The target is a VCBS repeat-containing protein from Bacillaceae.

Target sequence: MNTEKAYASDRVVLLSIPSDIWYKRVYLIADKKSWMDYENFTVQIGDRGEFVYNFPDWYHGKYEPALYNEDISGDSLEDVIIVLNNDKAGIGNPLRDIHILNQIRDPYQKYVEAPVEPINLITDRLVKIEQHGNLVRILADNKKYEIDISKYDFSNPRDPYVSIDTIEYSIENGTLIGIVNVYVVRDDSVYGGYLGHLKIDYFWAGQMYKAKSITFKEHEPEKN

Starting binder sequence: GSDFKKYSDDTIDSVLSALSLEDPEAFKKAKRKYGPGLKKNPEKRSKIFKKFLKEFKDLSKEKRERALEKIKDDPDALALLKEVYEFLDS

Backbone model:
């Protein structure tokens, strides 16, 4: 048995951002172990390797990854945003790993990994959910939302919660956005009772991306 | 009808990954409603998975074939996805 084949992998470009300007092209590179199983990452900016950063501990499994090159730090320099998926968190609900490389120019141009406030700390600080019978009250960033959960066909709906492992990331008008789902527990144990989602607007706080604001969007029930 | 209980979590995730690449909006909608149930309730997983899959009922023939192509080298995932298409067409 040749054990070298058990560790052999192709070095591939998983995602890239094209540009007419060769030194602005971004490449997300990894060892492809199998279909949707990637590890040992490199971020390359520029076709001649003007910037090359290695991240041997990053992993991407199943589902769609994401790559952006946009100013989200507010300094008019594009930052590189990478969203990878850890598929070990459970069926149909990949755990998102976000990595951000802030571009800085002083004293010289480089990219520096910037931390993002953990979602559990954001929700602990800015979100309170209470239930009184069929009324669920959400206080998010000092804004109040009330939901009459009797309009959903849920068996004994109770214990509303933010499901932090449902976090999704996107960018809207130079703002990093997080979307995370809100549910109730239900007795029929068929599936969670989806109530809607929280939208988190992030900002660069000088040392990390932090939640600037949070809003709630109620999900209207569907007829079956 | 299909009960899907014989397939591993990894096989189910491979099929769902292939489908999500062909219809991201259907996946997003299905995940919001049924994702927690798939994760938490192995005893009712087949029932929940069937509801999840119905969000993909309108997937075009071309997209169905592209999803099969993505997983063609995984016999368990290939078998599952073929059963999924039979279920959606029933």
């Amino acid at each position: 048995m040749n054990t070298e084949k058990a560790y052999a992998s192709d070095r591939v470009v998983l995602l890239s951002i094209p540009s007419d300007i060769w030194y602005k092209r971004v490449y997300l590179i990894a060892d492809k172990k199998s279909w949707m199983d990637y590890e040992n990452f490199t971020v390359q900016i520029g076709d001649r390797g003007e910037f090359v950063y290695n991240f041997p501990d990053w992993y991407h499994g199943k589902y769609e990854p994401a790559l952006y090159n946009e100013d989200i730090s507010g300094d008019s320099l594009e930052d590189v945003i990478i969203v990878l998926n850890n598929d070990k968190a459970g069926i149909g609900n990949p755990l998102r790993d976000i990595h951000i490389l802030n571009q800085i120019r002083d004293p010289y141009q480089k990219y520096v990994e910037a931390p993002v406030e953990p979602i559990n700390l954001i929700t602990d600080r800015l979100v309170k959910i209470e239930q009184h019978g069929n009324l669920v009250r959400i206080l998010a960033d000092n804004k109040k939302y009330e939901i009459d959960i009797s309009k959903y066909d849920f068996s004994n709906p109770r214990d509303p919660y933010v499901s932090i492992d449902t976090i999704e990331y996107s960018i809207e008008n130079g703002t990093l956005i997080g979307i995370v789902n809100v549910y109730v527990v239900r007795d029929d144990s068929v599936y969670g009772g989806y109530l809607g989602h929280l939208k988190i607007d992030y900002f660069w706080a000088g040392q990390m991306y932090k939640a600037k604001s949070i809003t709630f969007k109620e999900h209207e029930p569907e007829k079956n | 009808g299909s009960d899907f209980k014989k397939y591993s979590d990894d096989t189910i995730d491979s099929v769902l990954s292939a489908l999500s690449l062909e219809d991201p909006e259907a996946f997003k909608k299905a995940k919001r409603k049924y994702g927690p149930g798939l994760k938490k309730n192995p005893e009712k997983r087949s029932k929940i998975f069937k509801k999840f899959l119905k969000e993909f009922k309108d997937l075009s023939k071309e997209k169905r074939e592209r999803a099969l192509e993505k997983i063609k080298d995984d016999p368990d995932a290939l078998a599952l996805l073929k059963e999924v298409y039979e279920f959606l067409d029933s």

All structures and binding changes here are computed predictions, unconfirmed by any measurement.

Step 1 makes the binder swaps K31R/G35H. K31, in helix 3, forms a salt bridge with target E168 near the like-charged target R96, while G35, in the following loop, only grazes target I91. What do larger side chains do here?

Prediction: The pair is predicted to strengthen binding and becomes the current lead. R31 keeps the salt bridge, still near R96, and adds a hydrogen bond to target N93 and packing on target T166. H35 also packs on N93. Both probably reach polar surface that the old residues left unused, though their contributions cannot be separated.

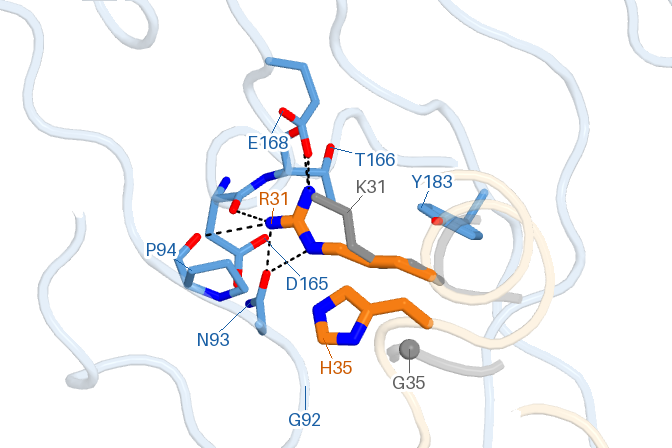
K31R/G35H near target N93, T166 and E168, with old side chains gray, new ones orange and target residues blue. Dashes in these pictures mark polar contacts in a single prediction; the description keeps to bonds found in a majority of the models.

Step 2 tries Y34V/K70Y. The binder's loop residue Y34 rests on target Y191, and K70, in helix 5, packs on target W35 and hydrogen-bonds to it through the backbone. What comes of removing one ring and adding another?

Prediction: This variant underperforms the current lead in silico. V34 still touches Y191 and adds a backbone hydrogen bond to target Y183, while Y70 repeats the lysine's contacts. The contacts do not explain the decline.

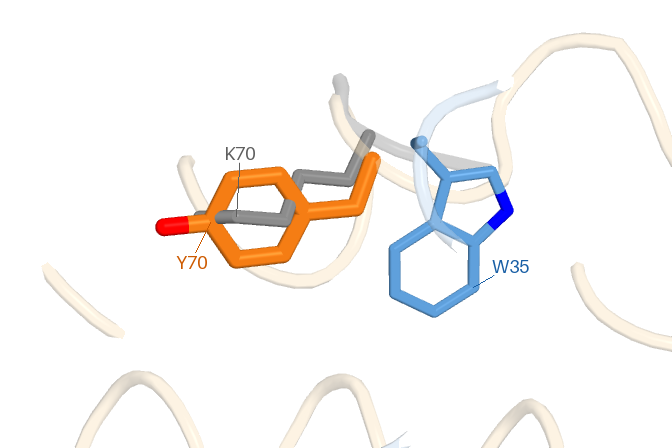
K70Y beside target W35.

In step 3, binder R32 in helix 3 packs on target Y194, and loop residue L38 packs on target I91. How does R32L/L38V fare?

Prediction: The swaps are predicted to weaken binding. L32 stays on Y194, V38 shifts to target V190, and binder I12 picks up I91. Arginine's long, charged side chain may suit the tyrosine better, or valine may be too short for its site.

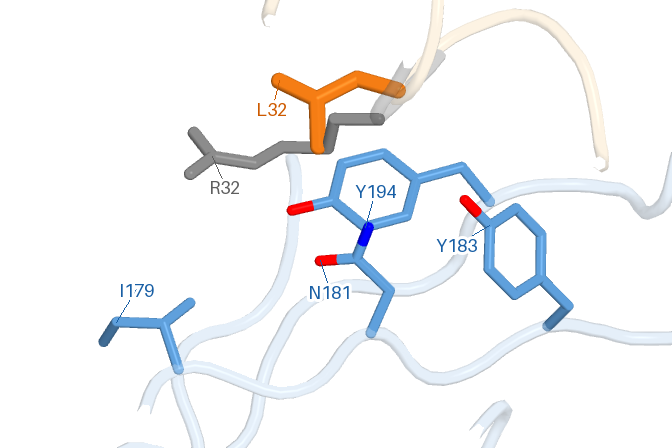
R32L among target I179, N181, Y183 and Y194.

Binder L16, in helix 2, lies against target Y63, and I71, in helix 5, against target W35. What happens when step 4 puts charges there with L16K/I71D?

Prediction: Binding is predicted to weaken sharply, and the binder can no longer be placed with confidence. New contacts are therefore unknown, but charged groups are probably poor replacements for nonpolar side chains covering aromatic rings.

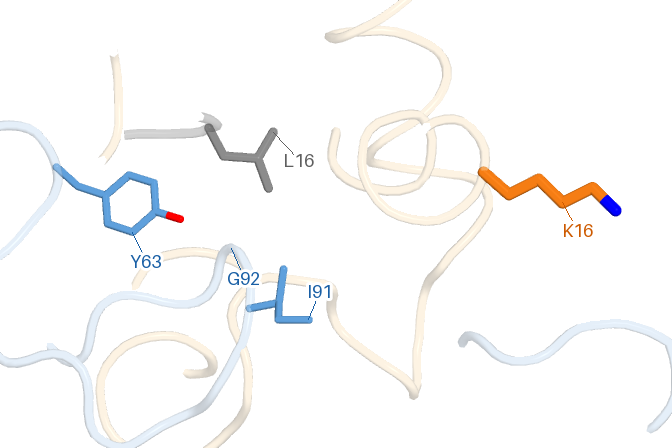
L16K overlaid on the current lead's pose, with target Y63, I91 and G92.

Step 5 brings L16G/K33V to the binder. L16 packs on target Y63, whereas K33, in helix 3, only brushes target Y191 and G192. What is the effect of shortening both?

Prediction: The variant underperforms by a wide margin in silico. G16 hardly reaches Y63, and V33 only skims G192. Glycine removes the packing side chain and tends to destabilize helices, making it the likelier cause, although valine is also a weak helix former.

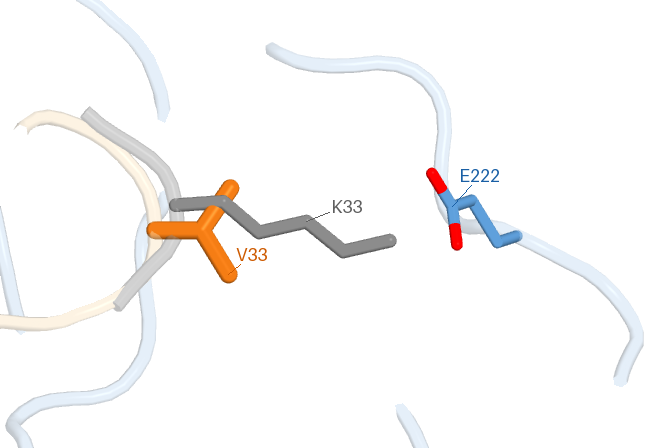
K33V with target E222.

Binder F27, in helix 3, sits against target Y63, G92 and P94, and K70 meets target W35. Step 6 makes F27L/K70Y. How does the interface respond?

Prediction: The pair is predicted to weaken binding greatly, leaving no reliable pose. K70Y also appeared in the milder decline of step 2, so suspicion falls on F27L. Leucine may not fill the space that a flat ring occupies between tyrosine and proline.

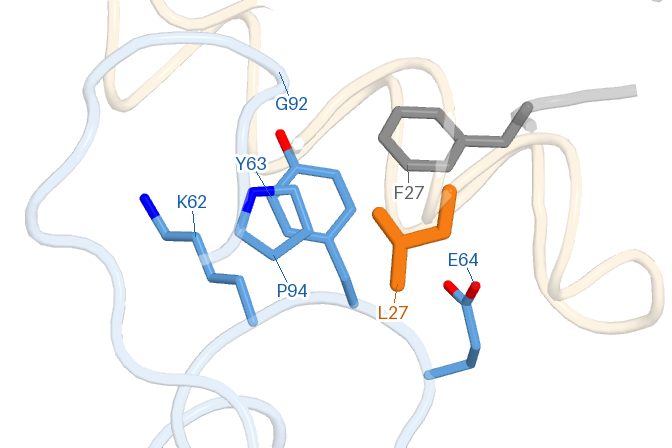
F27L overlaid on the current lead's pose, with target Y63, G92 and P94.

Step 7 tests L21I/Y34D. Binder L21, in helix 2, spans target W35, Y63 and E64, and Y34 lies on target Y191. What follows from an isomer at one site and an acid at the other?

Prediction: Together they underperform in silico. I21 keeps only E64, and D34 makes glancing contact with target Y183 and Y191. Binder D13 gains packing on target I91 but loses its salt bridge to target K62 and its backbone hydrogen bond to Y63. Isoleucine's branch near the backbone may shift helix 2, and aspartate offers little surface to the tyrosines.

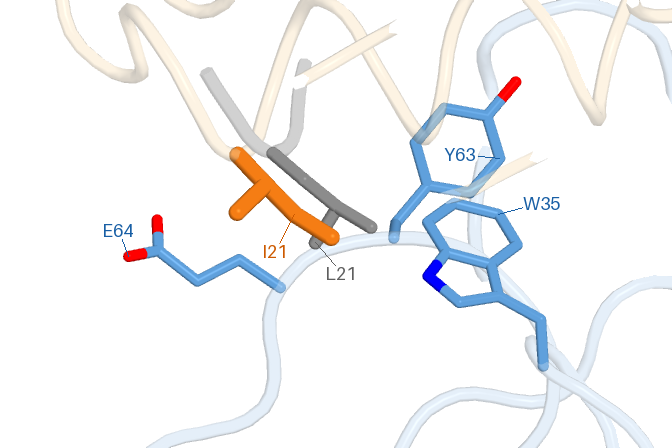
L21I with target W35, Y63 and E64.

Step 8 changes the binder's helix 2 with S14W/L16I. S14 touches target M36, and L16 touches target Y63. Does the added bulk matter?

Prediction: Predicted binding is essentially unchanged, so the current lead stays. W14 spreads over target W35, M36 and K62, and I16 packs on target Y63 and G92. Binder D13 loses its backbone hydrogen bond to Y63, so gains and losses may cancel. Position 16 seems to tolerate another nonpolar residue of similar size.

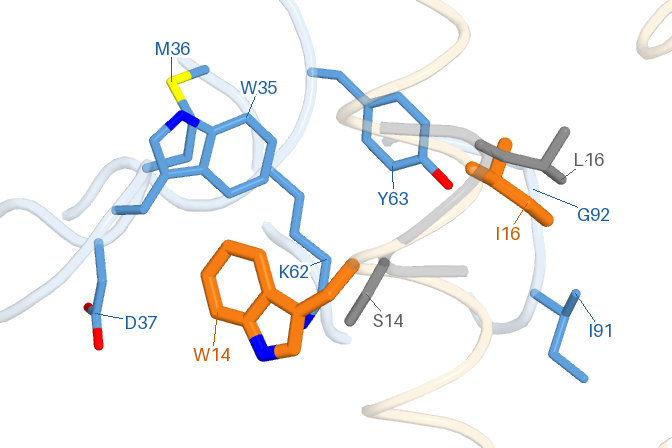
S14W/L16I with target W35, M36, K62, Y63 and G92.

Binder A18, in helix 2, packs on target W35, while R45, in helix 4, has only a faint contact with target I91. What does A18W/R45I do in step 9?

Prediction: A large weakening of binding is predicted, and the variant's placement is uncertain. Alanine probably lets the helix lie close to W35, leaving no room for tryptophan, though losing the arginine may also contribute.

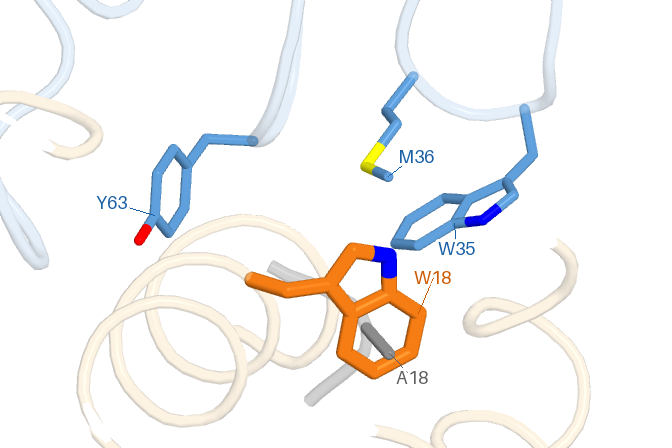
A18W overlaid on the current lead's pose, with target W35, M36 and Y63.

Step 10 makes D13W/A18L in the binder's helix 2. D13 forms a salt bridge with target K62 and hydrogen bonds to target Y63 and the backbone of target G92, while A18 meets target W35. How do larger nonpolar residues compare?

Prediction: They underperform severely in silico, with no dependable binding pose. Tryptophan cannot reproduce the aspartate's charge pairing or accept its side-chain hydrogen bonds, and leucine may crowd W35. Either could be enough.

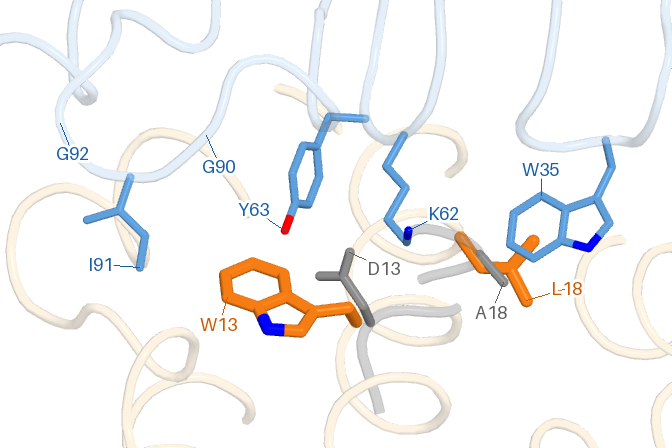
D13W/A18L with target W35, K62, Y63 and G92.

In step 11, binder L21 packs on target W35, Y63 and E64, and K51, in helix 4, hydrogen-bonds to target Y191. Where does L21W/K51M leave the design?

Prediction: It runs about level with the current lead in silico and is not kept. W21 covers target L14, Y63, E64 and P65 and hydrogen-bonds to the Y63 backbone. M51 makes no lasting contact, and binder D10 loses its salt bridge to target K62. There appears to be room for a ring at 21, with any benefit perhaps offset by these losses.

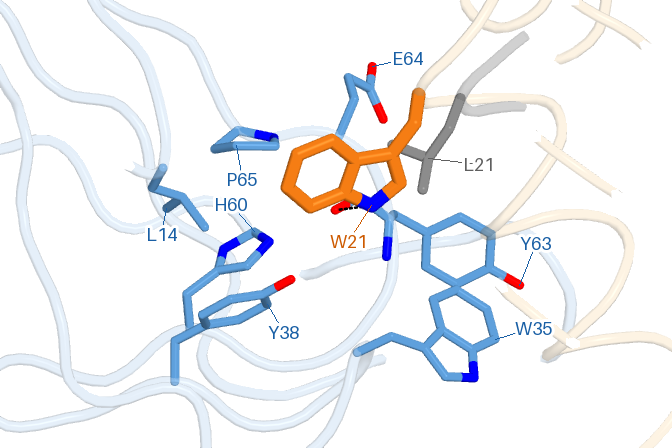
L21W with target L14, W35, Y63, E64 and P65.

Step 12 combines L21I/F27D. Binder L21 contacts target W35, Y63 and E64, and F27 contacts target Y63, G92 and P94. What happens when both neighbors of Y63 change?

Prediction: The combination is predicted to weaken binding substantially. I21 only grazes its former partners, D27 has no stable contact, and binder R31 loses its hydrogen bond to target N93. The drop exceeds that of step 7, which also carried L21I, suggesting again that the ring at 27 matters.

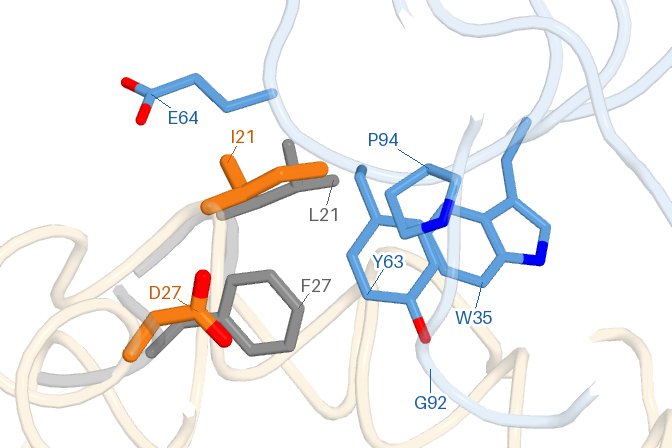
L21I/F27D with target W35, Y63, E64, G92 and P94.

Step 13 makes I12L/S14T in the binder's helix 2. I12 scarcely reaches target I91, and S14 packs on target M36. What do these conservative swaps do?

Prediction: The variant outperforms in silico and takes over as the current lead. L12 packs on I91, and T14 touches target W35 as well as M36. Leucine's branching farther from the backbone and threonine's extra methyl probably improve the fit, though neither swap is tested alone.

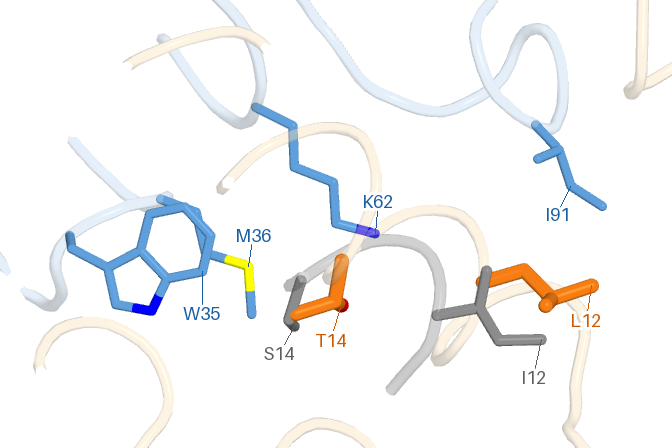
I12L/S14T with target W35, M36, K62 and I91.

Binder S17, in helix 2, packs on target W35, K62 and Y63 and hydrogen-bonds to the Y63 backbone. Y34 now lies at the fringe of target Y183 and E222. How does step 14, S17A/Y34H, turn out?

Prediction: Binding is predicted to weaken. H34 gains a hydrogen bond to E222, but A17 keeps only the serine's packing, and binder L16 and A18 lose their packing on Y63 and W35, respectively. The serine hydroxyl may help hold helix 2 in place.

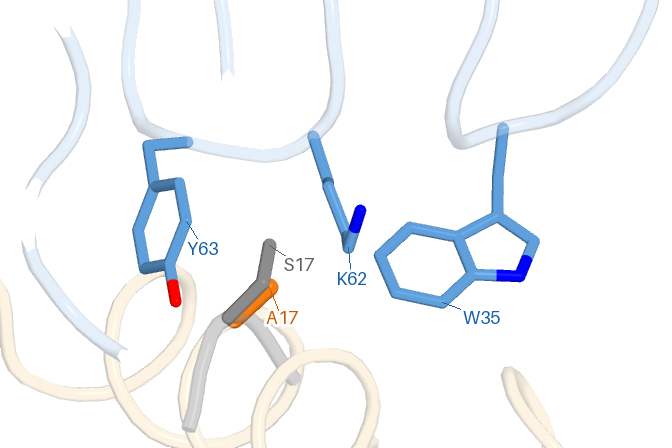
S17A with target W35, K62 and Y63.

Step 15 pairs S17A/R32Q. Binder S17 hydrogen-bonds to the backbone of target Y63, and R32 packs on target Y194. What does a different partner mean for the alanine swap?

Prediction: This pair underperforms the current lead in silico. Q32 still meets Y194, but A17 lacks the hydrogen bond, binder L16 again slips off Y63, and binder D10 loses its salt bridge to target K62. The repeated pattern points toward the missing hydroxyl, without clearing R32Q.

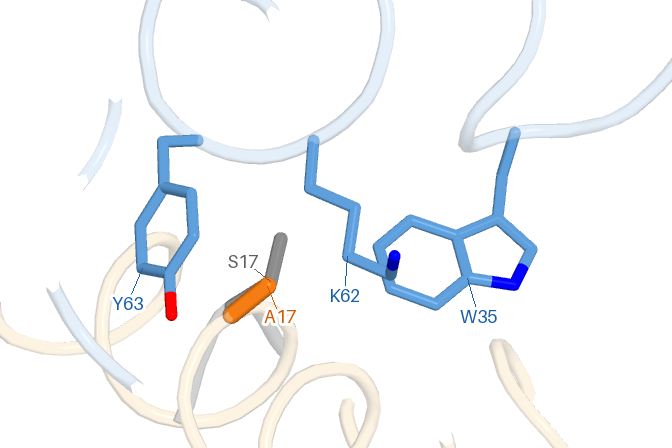
S17A beside target W35, K62 and Y63.

The best design overall comes from step 13. It carries I12L/S14T/K31R/G35H and far outperforms the starting binder in silico, with a confidently modelled interface.

Final binder sequence: GSDFKKYSDDTLDTVLSALSLEDPEAFKKARRKYHPGLKKNPEKRSKIFKKFLKEFKDLSKEKRERALEKIKDDPDALALLKEVYEFLDS

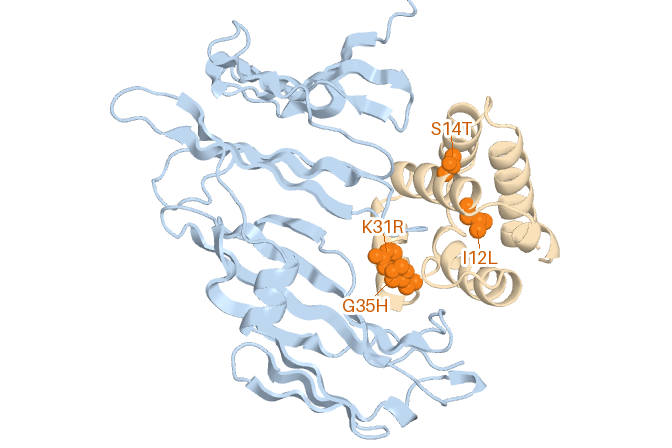
The final complex, with the target pale blue, the binder pale orange and side chains that differ from the start as orange spheres.

The predictions favor a binder whose helix 2 fits closely against the target's loop residues W35, K62, Y63 and I91. On the binder, that means an acid at 13 for target K62, a hydroxyl at 17 for the target Y63 backbone, and a small residue at 18 against target W35. Leucines at binder 12, 16 and 21 and threonine at 14 supply packing, with I16, W14 and W21 tolerated in the pairs tried. F27 and I71 extend the nonpolar cover over target Y63 and W35, respectively.

The neighboring polar patch of the target favors side chains that can reach it and form hydrogen bonds. In the final model, binder R31 bonds to target G92, N93 and Y183 and pairs with target D165, while binder H35 bonds to N93.

Because every swap came with a partner, the cautions for individual binder positions are inferences. The predictions argue against charge or glycine at 16, bulk at 13 or 18, isoleucine at 21, charge at 71, and loss of the hydroxyl at 17 or the ring at 27. No variant replacing R32, Y34 or K70 is predicted to bind as well as the design it came from.